# Designing an antibody Fv against an Mrr domain-containing protein

The target was a restriction endonuclease type IV Mrr domain-containing protein.

Target sequence: MASKSKAKGNRFEKECVDIAEQHGFAAKRAWGSDGRSLGMSPEVDIIVDYLLNEDTSRTMKVQCKVRKSIASYLLPPDDCDITLIKQDRGEIYATIRYKDLLELIQLTFQLNK

Starting Fv, numbered sequentially along each chain: VH: QVQLQQSGADLVRPGASVKLSCTASGFISITDKIHWVKQRPEQGLEWIGRILLSLLSAKYAPKFQDKATLTADTSSNTAYLQLSSLTSEDTAVYYCGRFSIKDSWGQGTTLTVSS VL: DIVMTQSQKLMSTSVGDRVSITCKASQIVDDQVAWYQQKPGQSPKPLIYLASFRFTGVPDRFTGSGSGTDFTLTINNVQSDDLADYFCLQQYGLPLTFGAGTKLELK

Modelled complex:
């Protein structure tokens, strides 16, 4: 049971890295091949390099979670690009499709080059 | 993994120019830059500049602006460092490198400028 | 230019010790600091980037810490293979700048 859940999480992390690389970004898992943390906090699962402009590179630290189901109100419906969510008295968070986020980062670089 | 293979050691006379090469193998992303670094024992490591491979856009440290020219040939994944008007101060080991999350360095090229 | 200062040029240690090598930036560089190991006649070997993130294959006895201006590379349980020069690099802004290095040697 724990081994299957860990394997599912590891495959999802690799999938997220692969998708980032398919979009032209450098990316890697925050965990070693032996399952040891590479020194990041335990919540960071993958790292993606991106350009703000020609001179400035930055890294995006990403947590990856995979579940059997996700409450539908957290997910953007087909006609929405983003869902905004808030706990009472809390911060506003946004959900966006991963590929759309990567495309926005690509477009930001194109506009700022 | 990207690996960087540099050209061999070179012995040149003062006043000449030299062109050093650095060939990248493996995956090249839109974020990839090839950096050039000069190393002398008493001066440590000095960043010369970098070329952004996706745009062939070069930037230089101010002290190397009139000394160095960075170019690249995308068809061969090869970056070049040209050094002009060589003096004994240009005698050093020169490295190319990628930095950030997929950091790697070439093996270094020893340049000797001797009368 | 951003100056990276390694105040300790030479550190003497014994096998099994814990050592800490420091690097201070002249302005805030967030976490955009890398650490390298270099042995004579070799190119630098990357150890750490993003101040604390180990590259694959780097032993976990090497840890990086810090953000802003103050950065530390800690080597736990020093081995004889760890005797080398160590230097930091800031990747926050151009020109990129290196620390002058700290040599780690046996007592």
């Amino acid at each position: 049971m724990a081994s299957k859940s860990k394997a599912k999480g590891n495959r999802f992390e690799k999938e997220c890295v692969d998708i980032a690389e398919q979009h032209g970004f450098a990316a890697k898992r925050a965990w070693g091949s032996d399952g040891r943390s590479l020194g990041m906090s335990p919540e960071v699962d993958i790292i993606v390099d991106y350009l703000l402009n020609e001179d400035t590179s930055r890294t995006m630290k990403v947590q990856c979670k995979v579940r059997k189901s996700i409450a539908s109100y957290l997910l953007p419906p087909d006609d929405c690009d983003i869902t905004l969510i808030k706990q009472d008295r809390g911060e506003i968070y946004a959900t966006i499709r991963y590929k759309d986020l990567l495309e926005l980062i690509q477009l930001t670089f194109q506009l700022n080059k | 993994q990207v690996q960087l293979q540099q050209s061999g050691a070179d012995l040149v006379r003062p006043g000449a120019s030299v062109k050093l090469s650095c060939t990248a193998s493996g995956f090249i992303s839109i974020t990839d830059k090839i950096h050039w670094v000069k190393q002398r024992p008493e001066q440590g490591l000095e960043w010369i500049g970098r070329i952004l491979l996706s745009l062939l856009s070069a930037k230089y440290a101010p002290k190397f602006q009139d000394k160095a020219t960075l170019t690249a040939d995308t068809s061969s994944n090869t970056a070049y460092l040209q050094l002009s008007s060589l003096t004994s101060e240009d005698t050093a080991v020169y490295y190319c490198g990628r930095f950030s999350i997929k950091d790697s360095w070439g093996q270094g090229t020893t340049l000797t400028v001797s009368s | 230019d951003i100056v990276m200062t390694q105040s300790q040029k030479l550190m003497s240690t014994s096998v099994g010790d814990r050592v800490s090598i420091t690097c201070k930036a002249s302005q805030i560089v967030d976490d955009q600091v890398a650490w390298y190991q270099q042995k004579p006649g070799q190119s630098p070997k990357p150890l750490i980037y993003l101040a604390s993130f180990r590259f694959t294959g780097v032993p976990d006895r090497f840890t990086g810490s810090g953000s802003g201006t103050d950065f530390t590379l800690t080597i736990n349980n020093v081995q004889s293979d760890d005797l080398a020069d160590y230097f930091c690099l800031q990747q926050y802004g151009l020109p990129l700048t290196f620390g002058a290095g700290t040599k780690l040697e046996l007592k």

Every structure and binding outcome described here was predicted by computation, not measured.

## CDR-H3 and CDR-L3

The first candidate, heavy-chain I101R+K102Y, was a predicted loss against the starting design. Heavy-chain Ile101 had nestled against target Ala26, Ala27, Lys28, Ile47 and Asp49, with a backbone hydrogen bond to Lys28, while heavy-chain Lys102 had formed a salt bridge with target Glu21. The variant could not be placed reliably. Arginine may have suited that partly nonpolar patch poorly, and tyrosine lacked the charge for the bridge, but the effects were not separable.

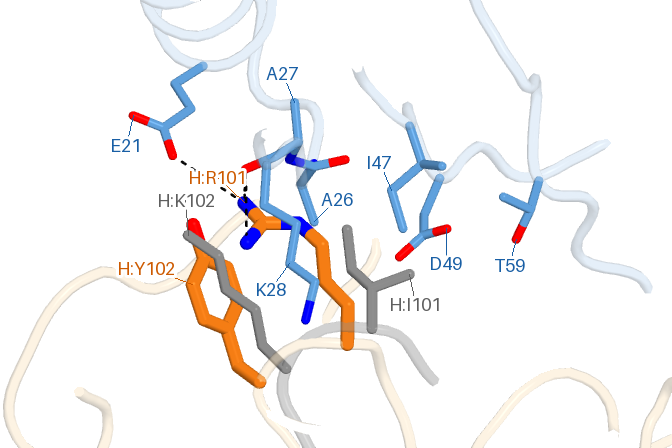
Heavy-chain I101R+K102Y, with old side chains in gray, new ones in orange and target residues including Glu21, Lys28, Ile47 and Asp49 in blue. In every panel, a dashed line is a polar contact in that particular model; only those that persist from model to model count as bonds in the text.

Heavy-chain S100G + light-chain Y92R was predicted to be deleterious. The serine had hydrogen-bonded to target Asp49, and the tyrosine had rested against target Arg58. No dependable pose emerged, so the causes could only be inferred: glycine removed a hydroxyl and may have loosened the loop, while the new arginine risked repelling the target's.

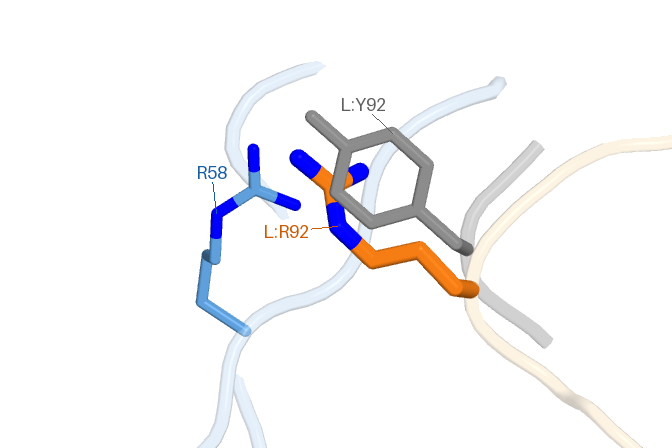
Light-chain Y92R beside target Arg58.

## The heavy-chain loops

Heavy-chain L55E gave a predicted gain and became the best design so far. Leucine had simply leaned on target Lys113. Glutamate kept that contact and added a salt bridge, which apparently outweighed the cost of lying against the like-charged target Glu54. Heavy-chain Ser29 also picked up a hydrogen bond to the backbone of target Gly24.

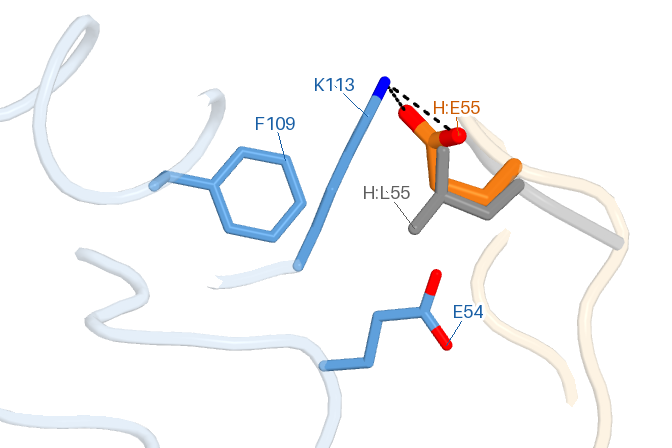
Heavy-chain L55E with target Glu54, Phe109 and Lys113.

Heavy-chain S29G+L52M was predicted to be neutral and was not kept. Glycine gave up the serine's bond to target Gly24. Methionine still touched target Glu54 and Phe109, as leucine had, but no longer Leu51. A new hydrogen bond from heavy-chain Thr31 to the backbone of target Ala26 may have compensated.

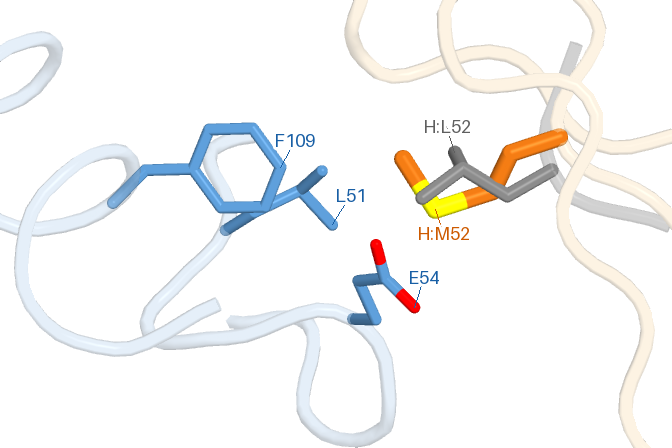
Heavy-chain L52M among target Leu51, Glu54 and Phe109.

Heavy-chain T31I brought no appreciable predicted change, so threonine stayed. Isoleucine lost the hydrogen bond to the backbone of target Gly24 but extended the packing from target Leu51 to Ala26 and Asp49, and light-chain Phe53 reached target Lys61. Exchanging a polar bond for broader packing seemed an even trade.

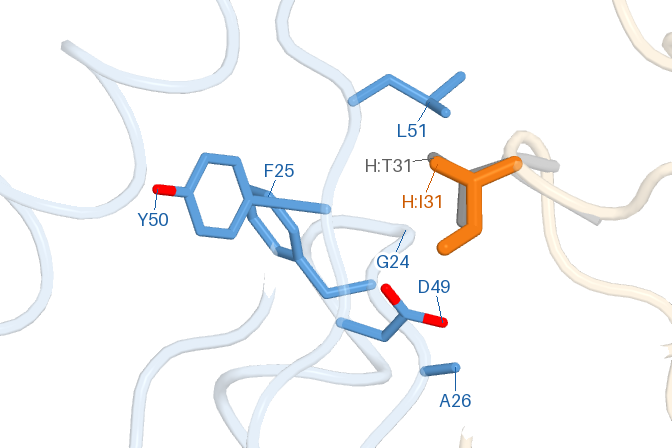
Heavy-chain T31I near target Gly24, Ala26, Asp49 and Leu51.

A large predicted loss followed heavy-chain L52Y+I101H. The leucine had fitted against target Leu51, Glu54 and Phe109, and the isoleucine against the strands carrying target Ala27 and Ile47. The variant had no trustworthy pose. Rigid, more polar rings may have been poor substitutes for these branched aliphatic side chains, though either swap could have been responsible.

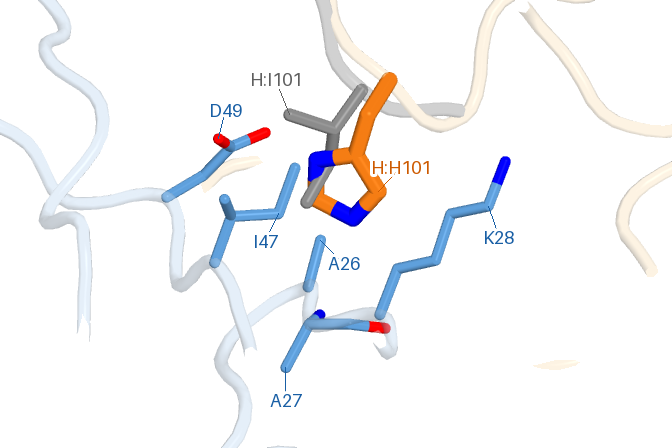
Heavy-chain I101H with target Ala26, Ala27, Lys28, Ile47 and Asp49.

Heavy-chain R50P was predicted to be neutral and was set aside. Arginine had hydrogen-bonded to the backbone of target Glu54 and formed a salt bridge with target Asp55, whereas proline made no lasting contact. Those interactions apparently contributed little overall, as can happen when charged groups are equally well satisfied by water.

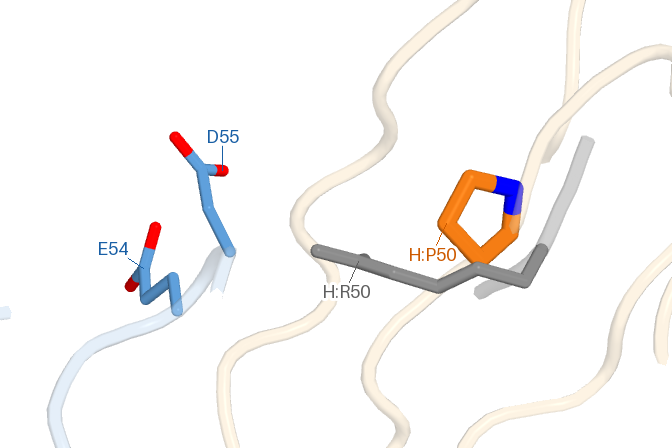
Heavy-chain R50P beside target Glu54 and Asp55.

## CDR-H1 with CDR-L1 and CDR-L2

Heavy-chain I30D + light-chain D31E was predicted to be beneficial, and both swaps joined heavy-chain L55E in the best design so far. Heavy-chain Asp30 lay against target Gly24 as isoleucine had and added a hydrogen bond between their backbones, while heavy-chain Ser29 lost its bond there. Light-chain Glu31 preserved the salt bridge to target Lys61 with a longer side chain. Elsewhere, heavy-chain Glu55 gained contact with target Phe109, and light-chain Phe53 with target Lys28. The Fv may have settled more favorably, but neither swap could be credited alone.

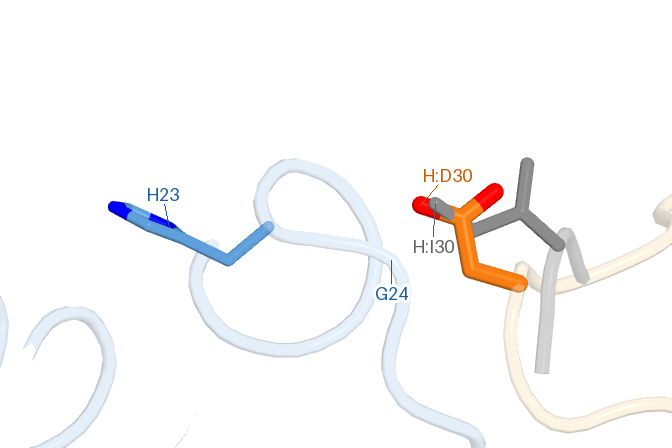
Heavy-chain I30D next to target His23 and Gly24.

Heavy-chain S29D + light-chain L50R produced a large predicted loss. The aspartate met target Ala26, which serine had only grazed. Light-chain Leu50 had covered target Met40 and Thr59; arginine left Met40 and hydrogen-bonded to target Ser57 and Thr59, bringing its charge close to target Arg58. Heavy-chain Thr31 and Glu55 also lost packing. Repulsion and lost nonpolar contact plausibly outweighed the new bonds, although the aspartate may have contributed.

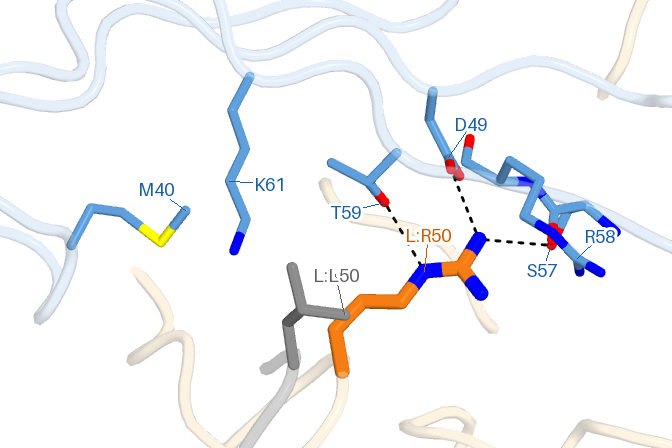
Light-chain L50R among target Met40, Ser57, Arg58 and Thr59.

## CDR-H2 and CDR-H3

Heavy-chain S57A was predicted to be strongly deleterious. Serine had hydrogen-bonded to target Glu54, which alanine scarcely reached, and light-chain Phe53 also slipped off target Lys28. Since the swap removed only a hydroxyl, that small donor appeared important beside the target's acidic loop.

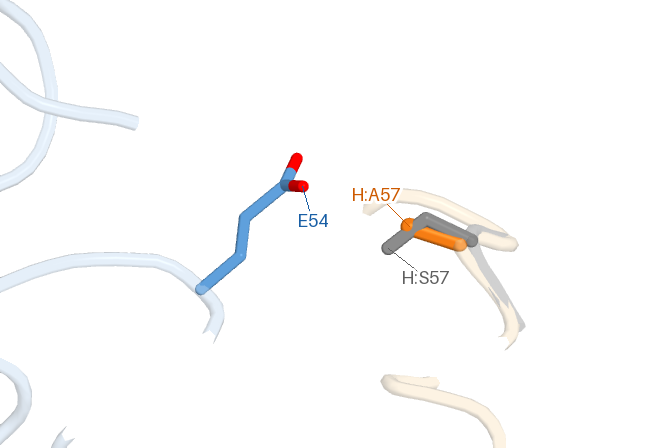
Heavy-chain S57A opposite target Glu54.

Heavy-chain R50Y+I101Y came out as a large predicted loss. It replaced the arginine that had engaged target Glu54 and Asp55 and the isoleucine seated by target Ala27 and Ile47, and it left the binding pose uncertain. Proline's earlier neutrality at heavy-chain position 50 cast suspicion on position 101, though a bulky tyrosine might have caused trouble at either.

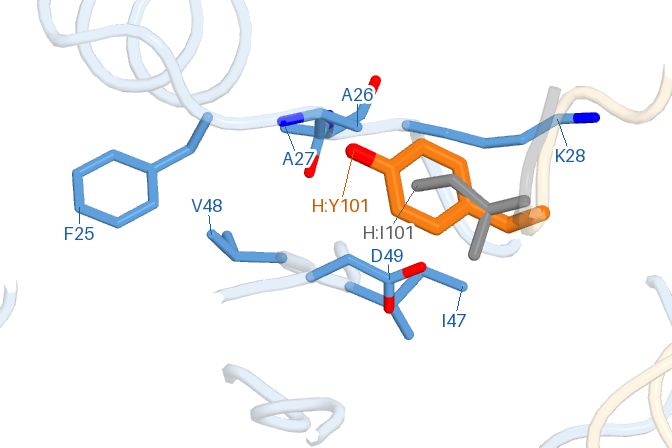
Heavy-chain I101Y, laid onto the earlier design's pose, with target Ala27, Lys28, Ile47 and Asp49.

## The light-chain surface with CDR-H1 and CDR-H2

Light-chain Q32Y+S52I yielded a predicted gain and was carried forward. Glutamine had hydrogen-bonded to target Arg58; tyrosine instead lay against target Arg58 and Thr59 and bonded to the latter's backbone. Isoleucine reached target Met40, where serine had merely brushed target Leu38 and Gly39. Both swaps added packing, so either could have helped. Elsewhere, heavy-chain Thr31 and Lys33 gained hydrogen bonds, while light-chain Tyr49 lost its bond to target Asp49.

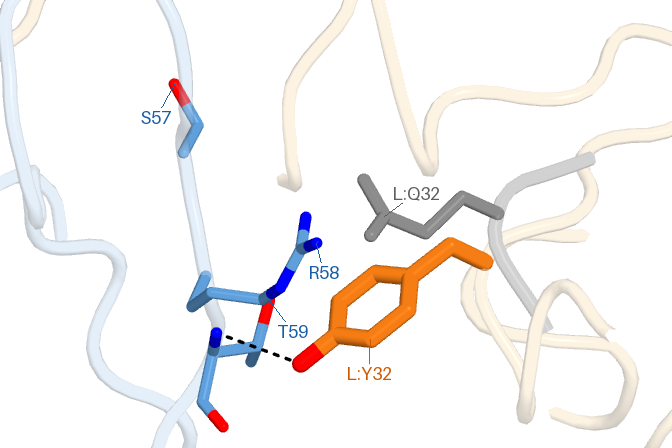
Light-chain Q32Y alongside target Ser57, Arg58 and Thr59.

Heavy-chain K33L + light-chain Y49T was predicted to be beneficial and became the best design so far. The lysine had hydrogen-bonded to target Ser57 and the Glu54 backbone; the tyrosine had touched target Lys28 and Ile47 and bonded to the Ala30 backbone. Leucine only skimmed target Leu51 and threonine made no consistent contact, so their own contacts did not explain the result.

Smaller side chains may have let their neighbors settle. Heavy-chain Thr31 and Ser100 gained hydrogen bonds to target Gly24 and Asp49, respectively, and heavy-chain Leu52 shifted from target Glu54 to Phe109. Heavy-chain Arg50 lost its salt bridge to target Asp55.

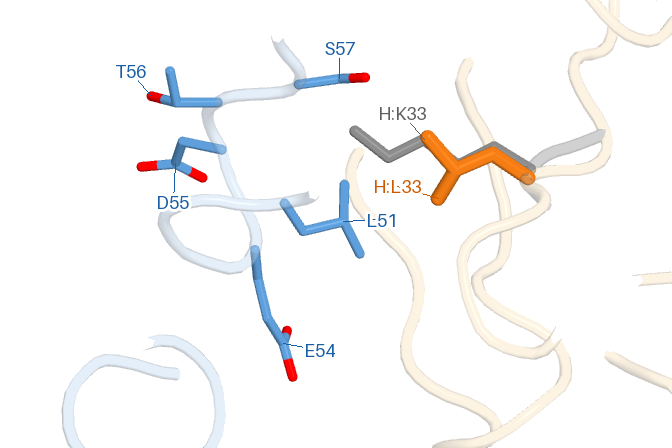
Heavy-chain K33L near target Leu51, Glu54 and Ser57.

Heavy-chain E55L + light-chain Q91T registered a predicted loss. Restoring leucine gave packing against target Glu54 and Phe109 but removed the salt bridge to target Lys113, and heavy-chain Thr31 lost its bonds to target Gly24. Light-chain position 91 hardly reached the target with either residue. Together with the earlier single swap, this suggested that glutamate was the better fit at heavy-chain position 55.

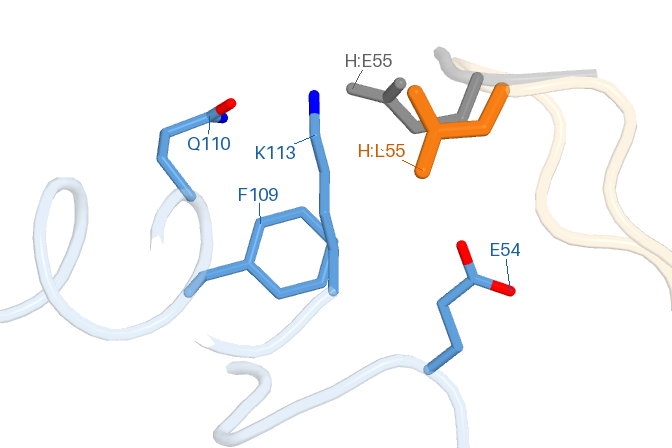
Heavy-chain E55L with target Glu54, Phe109 and Lys113.

The candidate heavy-chain S57D + light-chain R54D was predicted to be deleterious. Heavy-chain Asp57 put a negative charge beside target Glu54 in place of serine's hydrogen bond, although heavy-chain Lys59 gained a salt bridge to that glutamate. Light-chain Asp54 retained arginine's backbone bond and packing with target Leu38 and added a bond to the target Gly39 backbone. The heavy-chain swap therefore seemed the likelier cause, consistent with the alanine result.

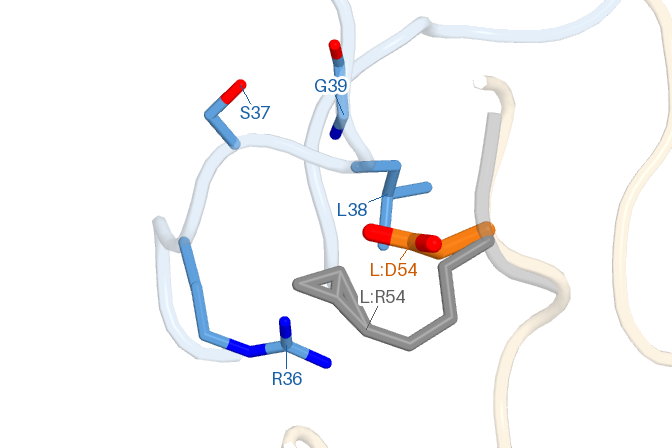
Light-chain R54D beside target Arg36, Ser37, Leu38 and Gly39.

Light-chain Y32L caused a large predicted loss. Leucine still touched target Arg58 but lacked tyrosine's hydrogen bond to the backbone of target Thr59. Nonpolar bulk alone appeared insufficient, pointing to the hydroxyl, the flat ring or both.

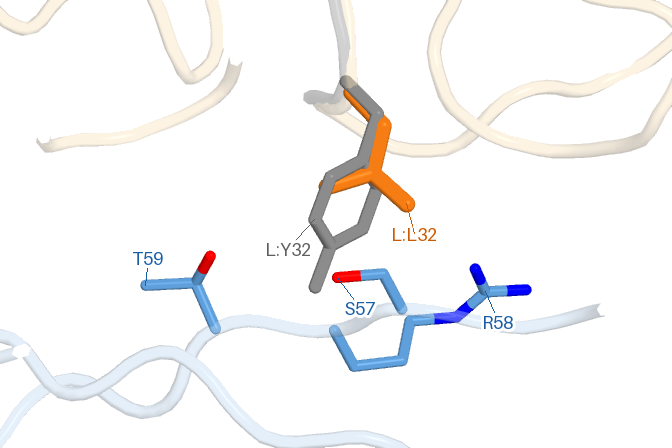
Light-chain Y32L with target Ser57, Arg58 and Thr59.

Heavy-chain F27N + light-chain I52T was predicted to be neutral and was not adopted. Asparagine gave up phenylalanine's contact with target Glu21. Threonine exchanged isoleucine's packing against target Gly39 and Met40 for a hydrogen bond to the Gly39 backbone. Heavy-chain Asp30 also let go of target Gly24, while heavy-chain Ile101 regained target Ala26. Both swapped positions seemed tolerant, unless opposing effects canceled.

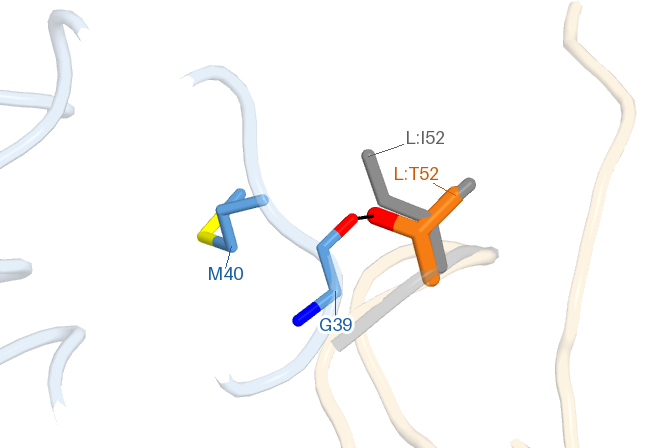
Light-chain I52T next to target Gly39 and Met40.

Light-chain Y32R was predicted to be strongly deleterious. Arginine formed a salt bridge with target Asp49, touched target Ser57 and hydrogen-bonded to target Thr59, but abandoned tyrosine's hold on target Arg58 and the Thr59 backbone. Heavy-chain Ile101 lost its backbone bond to target Lys28, and heavy-chain Leu52 and Glu55 lost packing with target Leu51 and Phe109, respectively. The new polar contacts may have come at the expense of the wider fit.

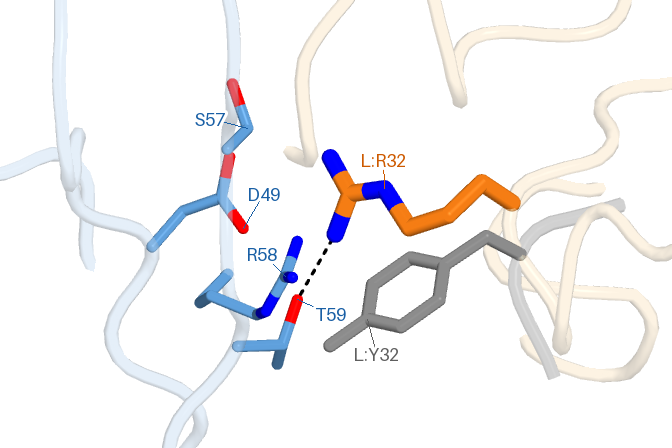
Light-chain Y32R among target Asp49, Ser57, Arg58 and Thr59.

## The interface as a whole

The best design overall combined heavy-chain I30D+K33L+L55E with light-chain D31E+Q32Y+Y49T+S52I, a large predicted gain over the start, with a confidently modelled interface.

Final Fv: VH: QVQLQQSGADLVRPGASVKLSCTASGFISDTDLIHWVKQRPEQGLEWIGRILLSELSAKYAPKFQDKATLTADTSSNTAYLQLSSLTSEDTAVYYCGRFSIKDSWGQGTTLTVSS VL: DIVMTQSQKLMSTSVGDRVSITCKASQIVDEYVAWYQQKPGQSPKPLITLAIFRFTGVPDRFTGSGSGTDFTLTINNVQSDDLADYFCLQQYGLPLTFGAGTKLELK

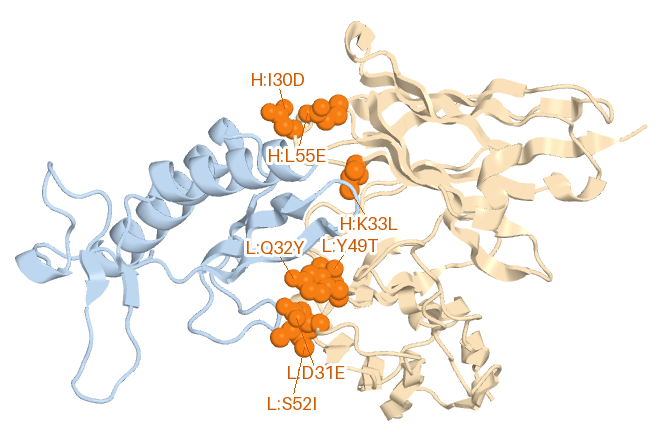
The final complex, with the target in pale blue, the binder in pale orange and side chains that differ from the start as orange spheres.

The predictions most clearly favored tyrosine at light-chain position 32, against target Arg58 and the Thr59 backbone; a small hydroxyl donor at heavy-chain Ser57, facing target Glu54; and an acid at heavy-chain Glu55, paired with target Lys113. Single swaps supported each. They also favored keeping the branched, nonpolar heavy-chain Ile101 against target Ala27 and Ile47, flanked by heavy-chain Ser100 and Lys102 for target Asp49 and Glu21. That evidence came only from paired swaps, as did the support for light-chain Glu31 at target Lys61 and light-chain Leu50 at target Thr59.

Heavy-chain positions 31 and 50 each tolerated a swap, and shortening heavy-chain Lys33 and light-chain Tyr49 together was favored despite their lost contacts. The predictions went against candidates with rings or arginine at heavy-chain position 101, alanine or aspartate at heavy-chain position 57, leucine at light-chain position 32, or arginine at light-chain positions 32, 50 or 92 near target Arg58, even where it made new hydrogen bonds.